The target is an ABM domain-containing protein from Actinomycetes: MDNHYVVIIPIEIDDESEDAYLAMWQDGAELMAAQPGFVRASMFRTVVPGSRFTLVTVAEWETAGHWAEAMNVCPMLAQRTAVVHASGYEAIRTVLPRSEKGGTRTAG

The starting design is an 80-residue minibinder: SELEELIANKEEEEALILKQLKKAKKRAKKSGDPADARFYRILQRYYPNFTELYEVEYDRVYRAENGLEGGGEEEEEEAQ

The two are predicted to dock like this:
């Protein structure tokens, strides 16, 4: 079972800096996308007023080792993330929606 | 000051970027691998984006430290 290593980076940033930050983020994400073991990265913007962290990055890697090596290749990215509340995670519980495969027979 | 810290952090991050640019250039040249060439091109674009972010951050902190943040009273002076 592949339990991906997930890096979550909450970002506190003001409105004036957001566009420039996102441009730099995009290029950094594309550098990471070229590294072995990269799965995906998404940038989320809050839709909840007053949130301290207006942006959150969620990046998935096959293993923590792949992520660590990628940071060795691009150490300037580690520099930036070290000043935010970034950390790495693995899933310990997963709940999926009920399967519709068996339901169609009874629902008719 | 906050501005001095911003400048110092920028210089440190810039040094890492420039070091990686040299490294990526040499690797792309030595390997001839299109993937290495693409990596170098993205890093070449990353640097001006970093510069742009720094300039925006610098201007914001400078205005904050010098009381130039639009004072509020001006735009809201009385709006009512």
């Amino acid at each position: 079972m592949d339990n991906h290593y997930v890096v979550i980076i909450p970002i506190e940033i003001d409105d004036e800096s957001e566009d420039a930050y996102l441009a730099m983020w995009q290029d950094g994400a594309e550098l990471m996308a070229a590294q072995p073991g990269f799965v995906r990265a998404s940038m989320f913007r809050t839709v909840v007023p007053g949130s301290r962290f207006t942006l959150v990055t969620v990046a998935e890697w096959e293993t923590a080792g792949h992520w660590a090596e990628a940071m060795n290749v691009c150490p300037m990215l580690a520099q930036r993330t070290a000043v935010v509340h970034a950390s790495g995670y693995e899933a310990i519980r997963t709940v999926l929606p009920r399967s519709e495969k068996g339901g169609t027979r009874t629902a008719g | 000051s906050e501005l001095e810290e911003l400048i110092a952090n920028k210089e440190e991050e810039e040094a890492l970027i420039l070091k990686q640019l040299k490294k990526a250039k040499k690797r792309a040249k030595k390997s001839g691998d299109p993937a290495d060439a693409r990596f170098y091109r993205i890093l070449q674009r990353y640097y001006p984006n970093f510069t742009e972010l720094y300039e925006v951050e610098y201007d914001r902190v400078y205005r904050a430290e010098n009381g130039l943040e639009g004072g509020g009273e001006e735009e809201e002076e009385e709006a009512q």

The site on the target has a nonpolar middle, formed by Ala20, Tyr21, Met24, Leu31 and the stretch from Val73 to Met76, bordered by the acidic Asp14, Glu16, Asp27 and Glu30. The binder's first helix lies against target Pro75 and Met76, while its second covers most of the rest.

However believable, the structures and binding effects described here are computed, not measured. Each round alters the best design so far, called the parent.

## Round 1: positions 20, 45 and 46

The binder's replacements are glutamine 20 to valine, arginine 45 to glutamine and tyrosine 46 to methionine. Gln20 touches target Pro75 and Met76, Arg45 forms salt bridges with target Asp27 and Glu30, and Tyr46 covers target Met24, Asp27, Gly28, Met76 and Leu77. In predicted binding, is this an improvement or a regression?

A large regression, with no reliable placement on the target. Losing the charge or the ring could be responsible, but the effects cannot be separated.

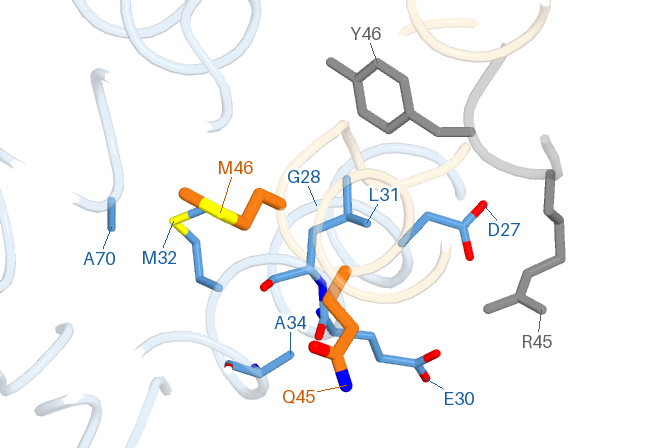
Tyrosine 46 to methionine and arginine 45 to glutamine are overlaid on the parent's pose near target Asp27, Glu30 and Leu31, with old side chains gray, new ones orange and target residues blue. Throughout, dashed lines are the polar contacts of just the one model drawn; the text counts only contacts that most of the models share.

## Round 2: position 46

If only tyrosine 46 to phenylalanine is made, removing the hydroxyl from the ring over target Met24 and Gly28, would you expect a stronger or weaker binder?

Stronger, by prediction, and this becomes the parent. Phe46 keeps its neighbours except target Met76, and gains a backbone hydrogen bond with target Asp27. This largely nonpolar patch probably suits a ring with no hydroxyl to satisfy.

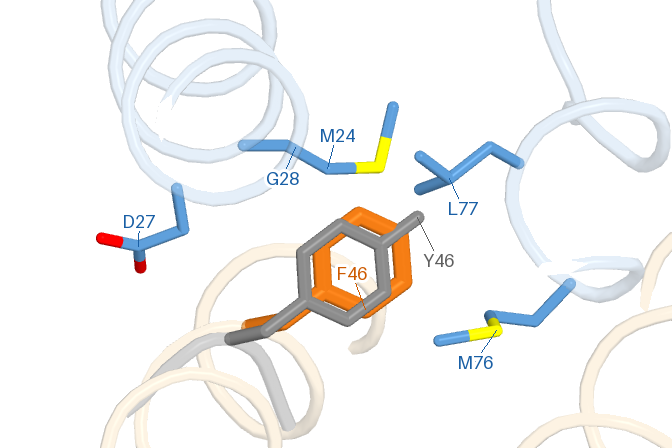
Tyrosine 46 to phenylalanine is shown with target Met24, Asp27 and Gly28.

## Round 3: position 39

Phe39, in the binder's second helix, rests against target Leu31, Val73 and Cys74. What is the likely effect of phenylalanine 39 to tyrosine?

A large predicted loss in binding. Tyr39 retains target Leu31 and Cys74 but loses Val73. The hydroxyl may sit awkwardly in this parent, though the contacts hardly explain so large a drop.

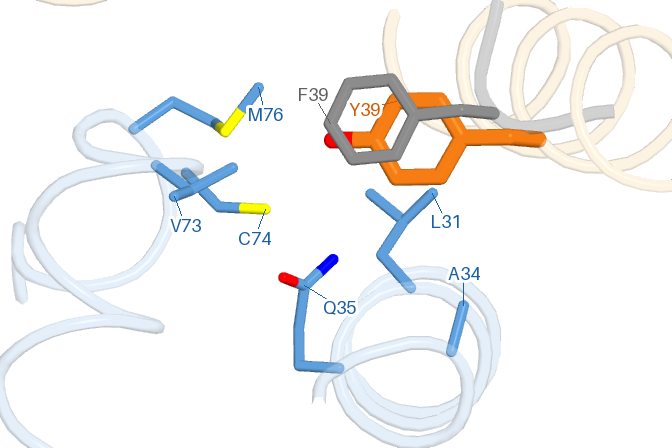
Phenylalanine 39 to tyrosine is shown with target Leu31, Val73 and Cys74.

## Round 4: positions 46, 53 and 57

The replacements are phenylalanine 46 to leucine, leucine 53 to phenylalanine and glutamate 57 to aspartate. Phe46 lies over target Met24 and Gly28, Leu53 meets target Ala20, Tyr21 and Met24, and Glu57 hydrogen-bonds to target Ser17. How does recognition of the target change?

Modelled recognition worsens greatly, and no dependable complex emerges. Leucine may be a poor substitute for the flat ring at 46, but this round isolates no cause.

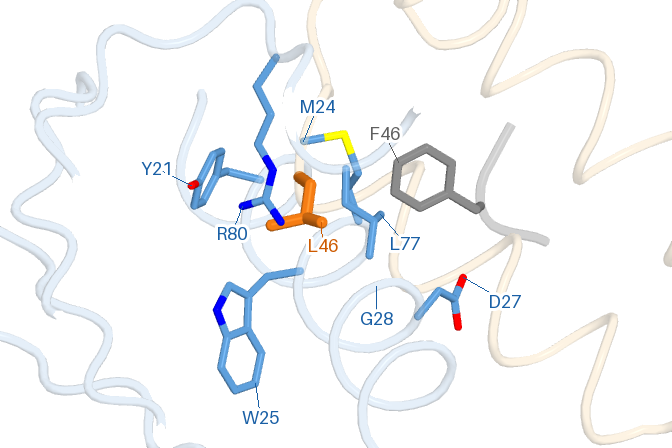
Phenylalanine 46 to leucine is overlaid on the parent's pose near target Met24, Asp27 and Gly28.

## Round 5: position 16

Leu16, in the binder's first helix, leans on target Pro75 and Met76. Does leucine 16 to serine improve binding?

No, a large regression is predicted. Ser16 has no lasting contact with the target, and binder Gln20 and Leu43 also lose target Met76. Serine seems too short and polar to hold this nonpolar cluster together.

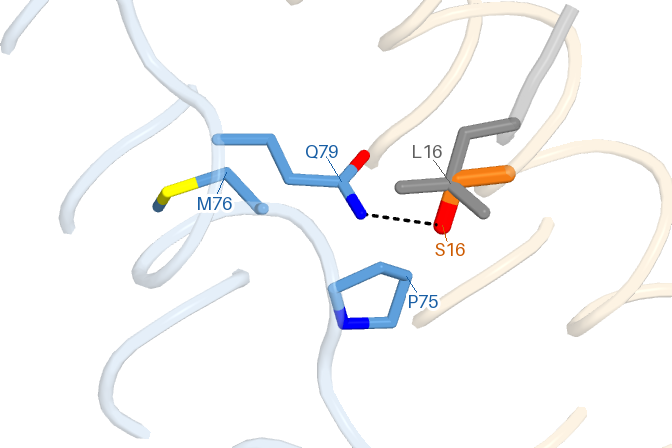
Leucine 16 to serine is shown with target Pro75, Met76 and Gln79.

## Round 6: position 39

Phenylalanine 39 to tryptophan enlarges the ring beside target Leu31, Val73 and Cys74. Is this an improvement or a regression over the parent?

A large regression in computed binding. Trp39 keeps those neighbours and adds target Ala34 and Gln35, while binder Glu13 loses its hydrogen bond to the backbone of target Arg80. The bulky ring may shift the binder, gaining local contact at a cost elsewhere.

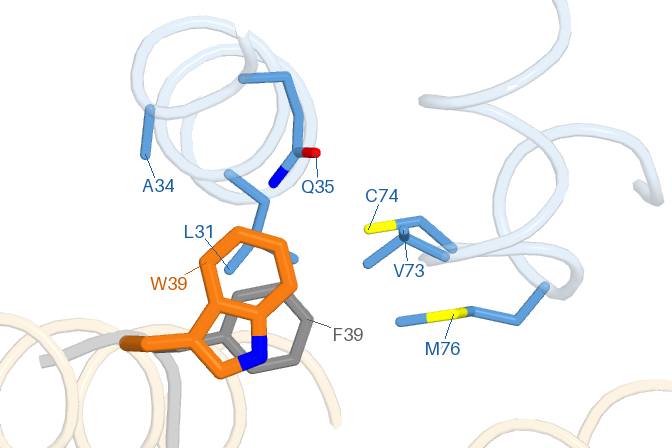
Phenylalanine 39 to tryptophan is shown with target Leu31, Ala34, Gln35 and Cys74.

## Round 7: position 43

Leu43, in the binder's second helix, touches target Met76. With leucine 43 to lysine, would you call the result stronger or weaker?

Much weaker, as modelled, and its position on the target is uncertain. Burying a charge among nonpolar side chains is the probable cost.

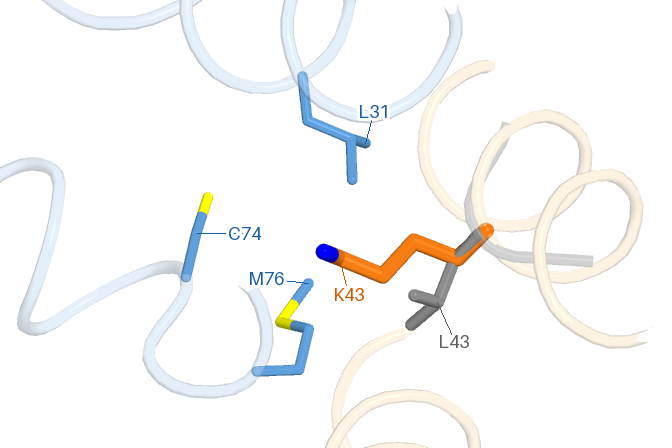
Leucine 43 to lysine is overlaid on the parent's pose near target Leu31, Cys74 and Met76.

## Round 8: position 43

Leucine 43 to serine makes that same neighbour of target Met76 small and polar, without a charge. What is the likely effect?

A large loss in predicted binding. Ser43 only grazes target Leu31 and Met76, and binder Phe46 loses its backbone hydrogen bond with target Asp27. Together with the lysine result, this suggests that the position needs nonpolar bulk.

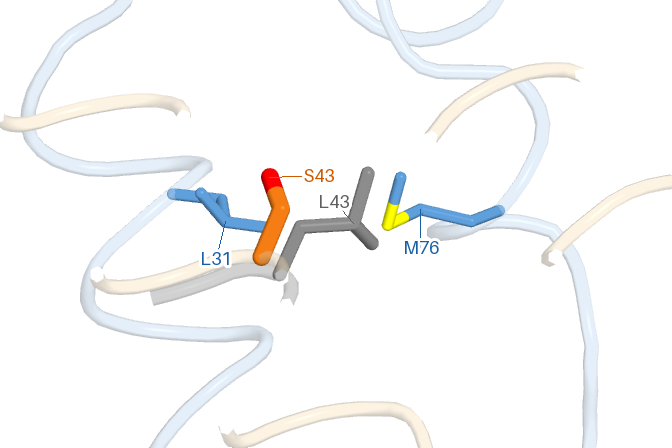
Leucine 43 to serine is shown with target Leu31 and Met76.

## Round 9: position 46

Binder Phe46 sits within the second helix, against target Met24, Asp27, Gly28 and Leu77. How does phenylalanine 46 to proline alter recognition?

Predicted recognition worsens sharply, leaving no trustworthy arrangement to inspect. Proline removes the aromatic surface and lacks the amide hydrogen a helix uses, so both packing and helix shape may suffer.

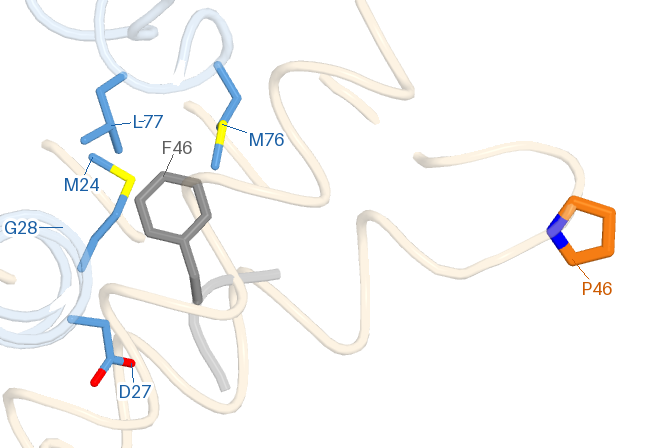
Phenylalanine 46 to proline is overlaid on the parent's pose near target Met24, Asp27 and Gly28.

## Round 10: position 60

Arg60, late in the binder's second helix, touches target Glu16 and forms a salt bridge with target Asp14. Is arginine 60 to histidine an improvement?

No, computed binding falls steeply, and the variant cannot be placed with confidence. Shorter and mostly neutral, histidine probably cannot stand in for arginine at this acidic edge.

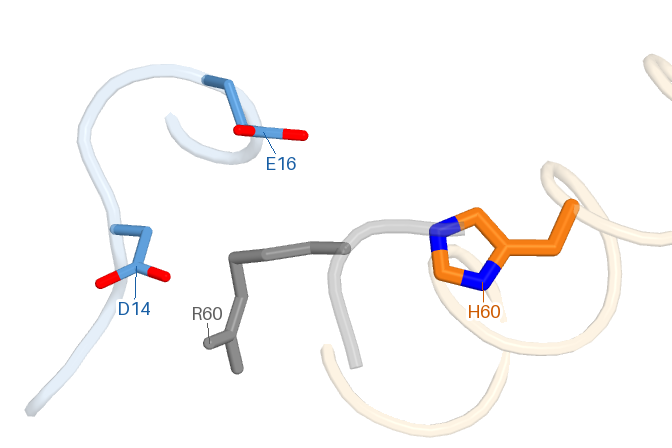
Arginine 60 to histidine is overlaid on the parent's pose near target Asp14 and Glu16.

## Round 11: position 53

Binder Leu53 faces target Ala20, Tyr21 and Met24. Is leucine 53 to phenylalanine, made alone, an improvement or a regression?

A predicted improvement, and the new parent. Phe53 keeps those contacts and reaches target Ala78 and Thr81, while binder Leu6 and Asn9 also engage that threonine. The ring appears to fill space that leucine leaves open. The loss in round 4 therefore probably comes from the other replacements or their combination with this one.

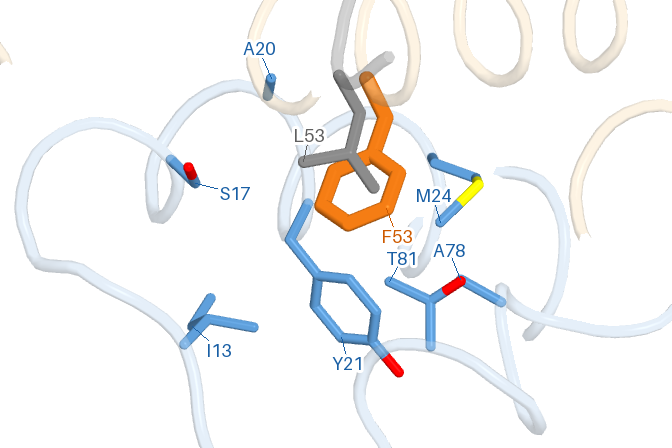
Leucine 53 to phenylalanine is shown with target Ala20, Tyr21, Met24, Ala78 and Thr81.

## Round 12: position 27

Arg27, in the binder's first helix, makes no persistent contact with the target. Would arginine 27 to lysine give a stronger or weaker binder?

Neither; predicted binding is comparable, and the parent keeps Arg27. Lys27 also stays clear of the target, so exchanging one positive side chain for another presumably matters little.

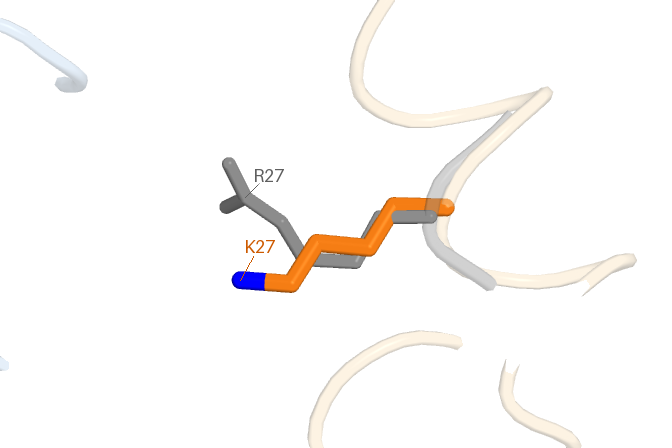
Arginine 27 to lysine is shown with no target residue near enough to draw.

## Round 13: positions 6, 53 and 60

The replacements are leucine 6 to methionine, phenylalanine 53 to methionine and arginine 60 to valine. Leu6 touches target Thr81, Phe53 lies among target Tyr21, Met24 and Thr81, and Arg60 meets target Asp14 and Glu16. What effect is likely?

A large computed loss, with no well-defined complex. Removing the ring at 53 and the charge at 60 are both plausible causes, though neither is isolated here.

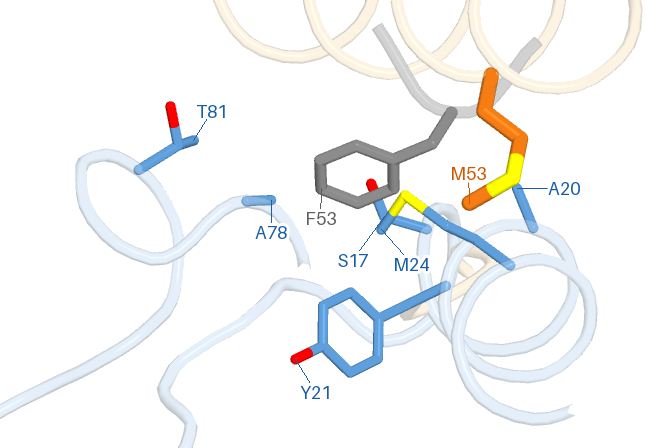
Phenylalanine 53 to methionine is overlaid on the parent's pose near target Tyr21, Met24 and Thr81.

## Round 14: positions 12, 45 and 63

Glutamate 12 to arginine, arginine 45 to lysine and arginine 63 to alanine all involve salt bridges: Glu12 pairs with target Arg80, Arg45 with target Asp27 and Glu30, and Arg63 with target Glu16. How does recognition respond?

It worsens in the prediction. Arg12 merely brushes target Gln79, Lys45 pairs only with target Asp27, and Ala63 has no regular partner. Lost charge pairing is the likely reason, with each replacement's share unknown.

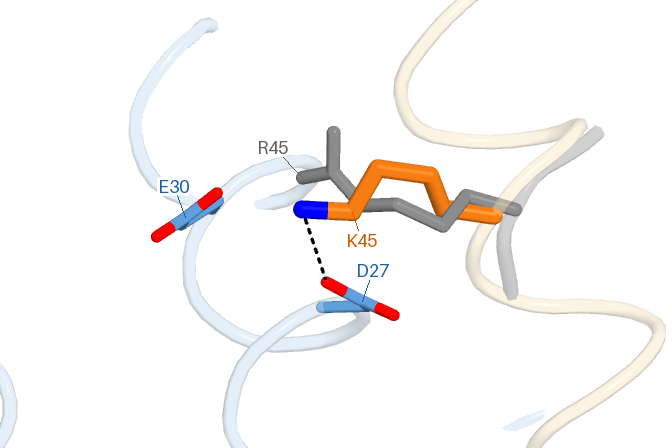
Arginine 45 to lysine is shown with target Asp27 and Glu30.

## Round 15: position 43

In the current parent, binder Leu43 contacts target Leu31 and Pro75. Does leucine 43 to lysine improve binding in this setting?

No, the prediction is again a large regression. Lys43 retains only target Leu31, and binder Leu16 loses target Met76. Lysine's carbon chain can supply some packing, but its charged tip seems ill suited here.

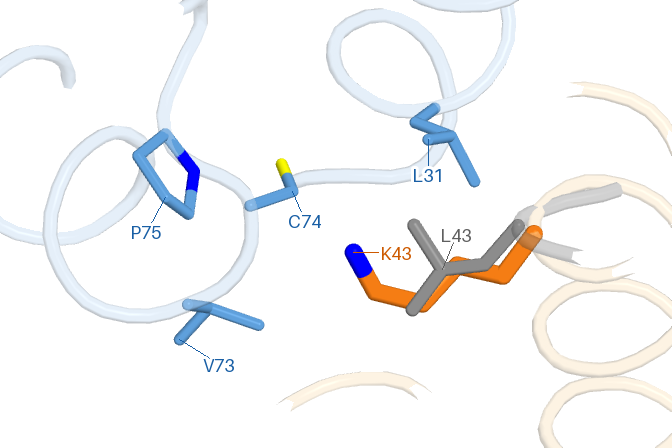
Leucine 43 to lysine is shown with target Leu31, Val73, Cys74 and Pro75.

## Round 16: position 54

Binder Tyr54 lies against target Ala78 and Thr81, hydrogen-bonding to the latter. Is tyrosine 54 to glycine an improvement or a regression?

A large predicted regression, without a credible bound arrangement. Glycine offers neither ring nor hydroxyl, and its flexibility may also loosen the second helix.

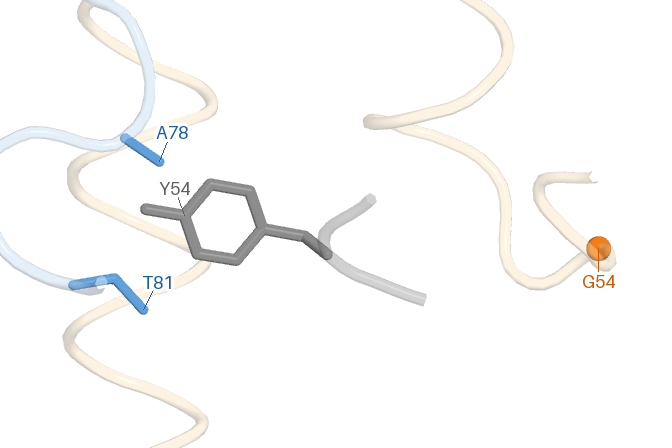
Tyrosine 54 to glycine is overlaid on the parent's pose near target Ala78 and Thr81.

## Round 17: positions 13, 39 and 51

The replacements are glutamate 13 to methionine, phenylalanine 39 to tyrosine and threonine 51 to lysine. Glu13 touches target Ala78 and hydrogen-bonds to the backbone of target Gln79 and Arg80. Phe39 meets target Leu31 and Cys74, and Thr51 has no consistent target partner. Is the result stronger or weaker?

Stronger, by prediction, and all three are carried forward. Met13 settles against target Met76 and Gln79, Tyr39 meets target Leu31 and Ala34, and Lys51 stays off the interface. Methionine may extend the nonpolar cluster, but no replacement can take sole credit. Given round 3, Tyr39 may depend on its surroundings or be a cost that the others outweigh.

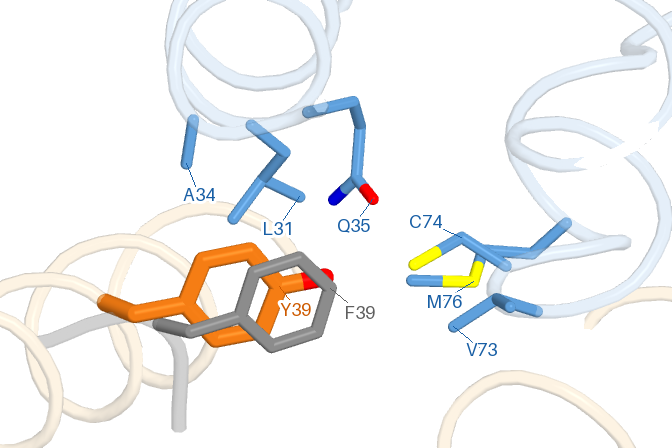
Phenylalanine 39 to tyrosine is shown with target Leu31, Ala34 and Cys74.

## Round 18: position 13

Met13, in the binder's first helix, now touches target Met76 and Gln79. How does methionine 13 to tryptophan alter recognition?

Modelled recognition worsens. Trp13 keeps target Met76 and adds Pro75 and Ala78, but gives up Gln79. A rigid ring may fit less comfortably than a flexible chain, although the contacts leave the reason unclear.

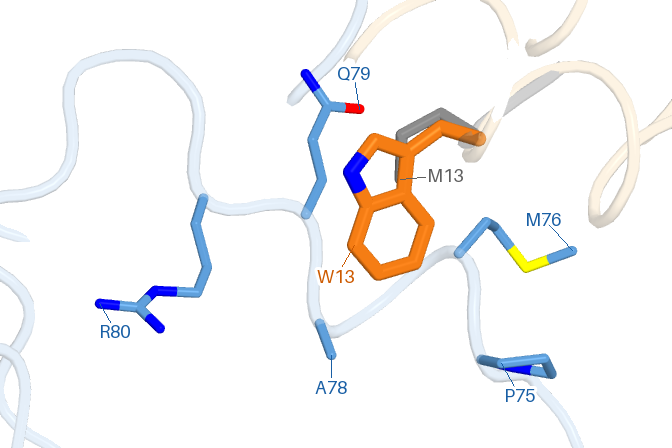
Methionine 13 to tryptophan is shown with target Pro75, Met76, Ala78 and Gln79.

## What the target wants

The best design comes from round 17 and carries Met13, Tyr39, Phe46, Lys51 and Phe53: SELEELIANKEEMEALILKQLKKAKKRAKKSGDPADARYYRILQRFYPNFKEFYEVEYDRVYRAENGLEGGGEEEEEEAQ

It is predicted to bind far better than the starting design, with a confidently modelled interface.

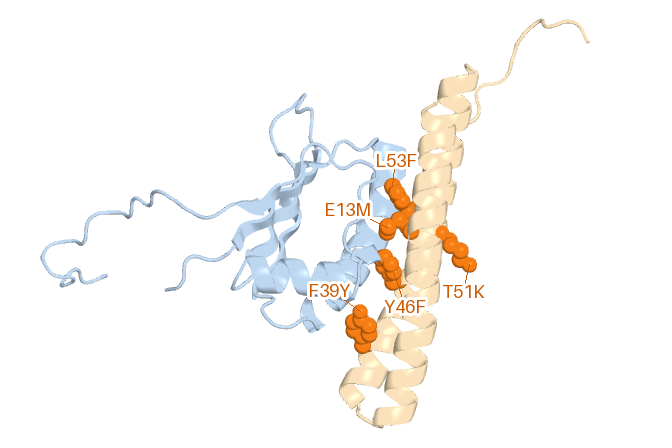
The whole final complex shows the target in pale blue and the binder in pale orange, with side chains that differ from the start as orange spheres.

The predictions favor a nonpolar core built on binder Phe46, over target Met24 and Gly28, and binder Phe53, between target Tyr21 and Thr81. Each helps as a single replacement. Around them, they favor keeping Leu16 against target Pro75 and Met76, Leu43 beside target Leu31, and Tyr54 at target Thr81. Methionine is preferred to tryptophan at binder position 13. At 39, phenylalanine beats both larger rings in direct comparisons, and tyrosine succeeds only alongside other changes.

Along the acidic border, the predictions favor binder Arg60 near target Asp14 and Glu16. Binder Arg45 and Arg63 also appear useful, though that evidence comes from combined replacements. The predictions argue against serine at 16 or 43, lysine at 43, proline at 46 and glycine at 54, and against assuming that a larger side chain helps just because it touches more of the target.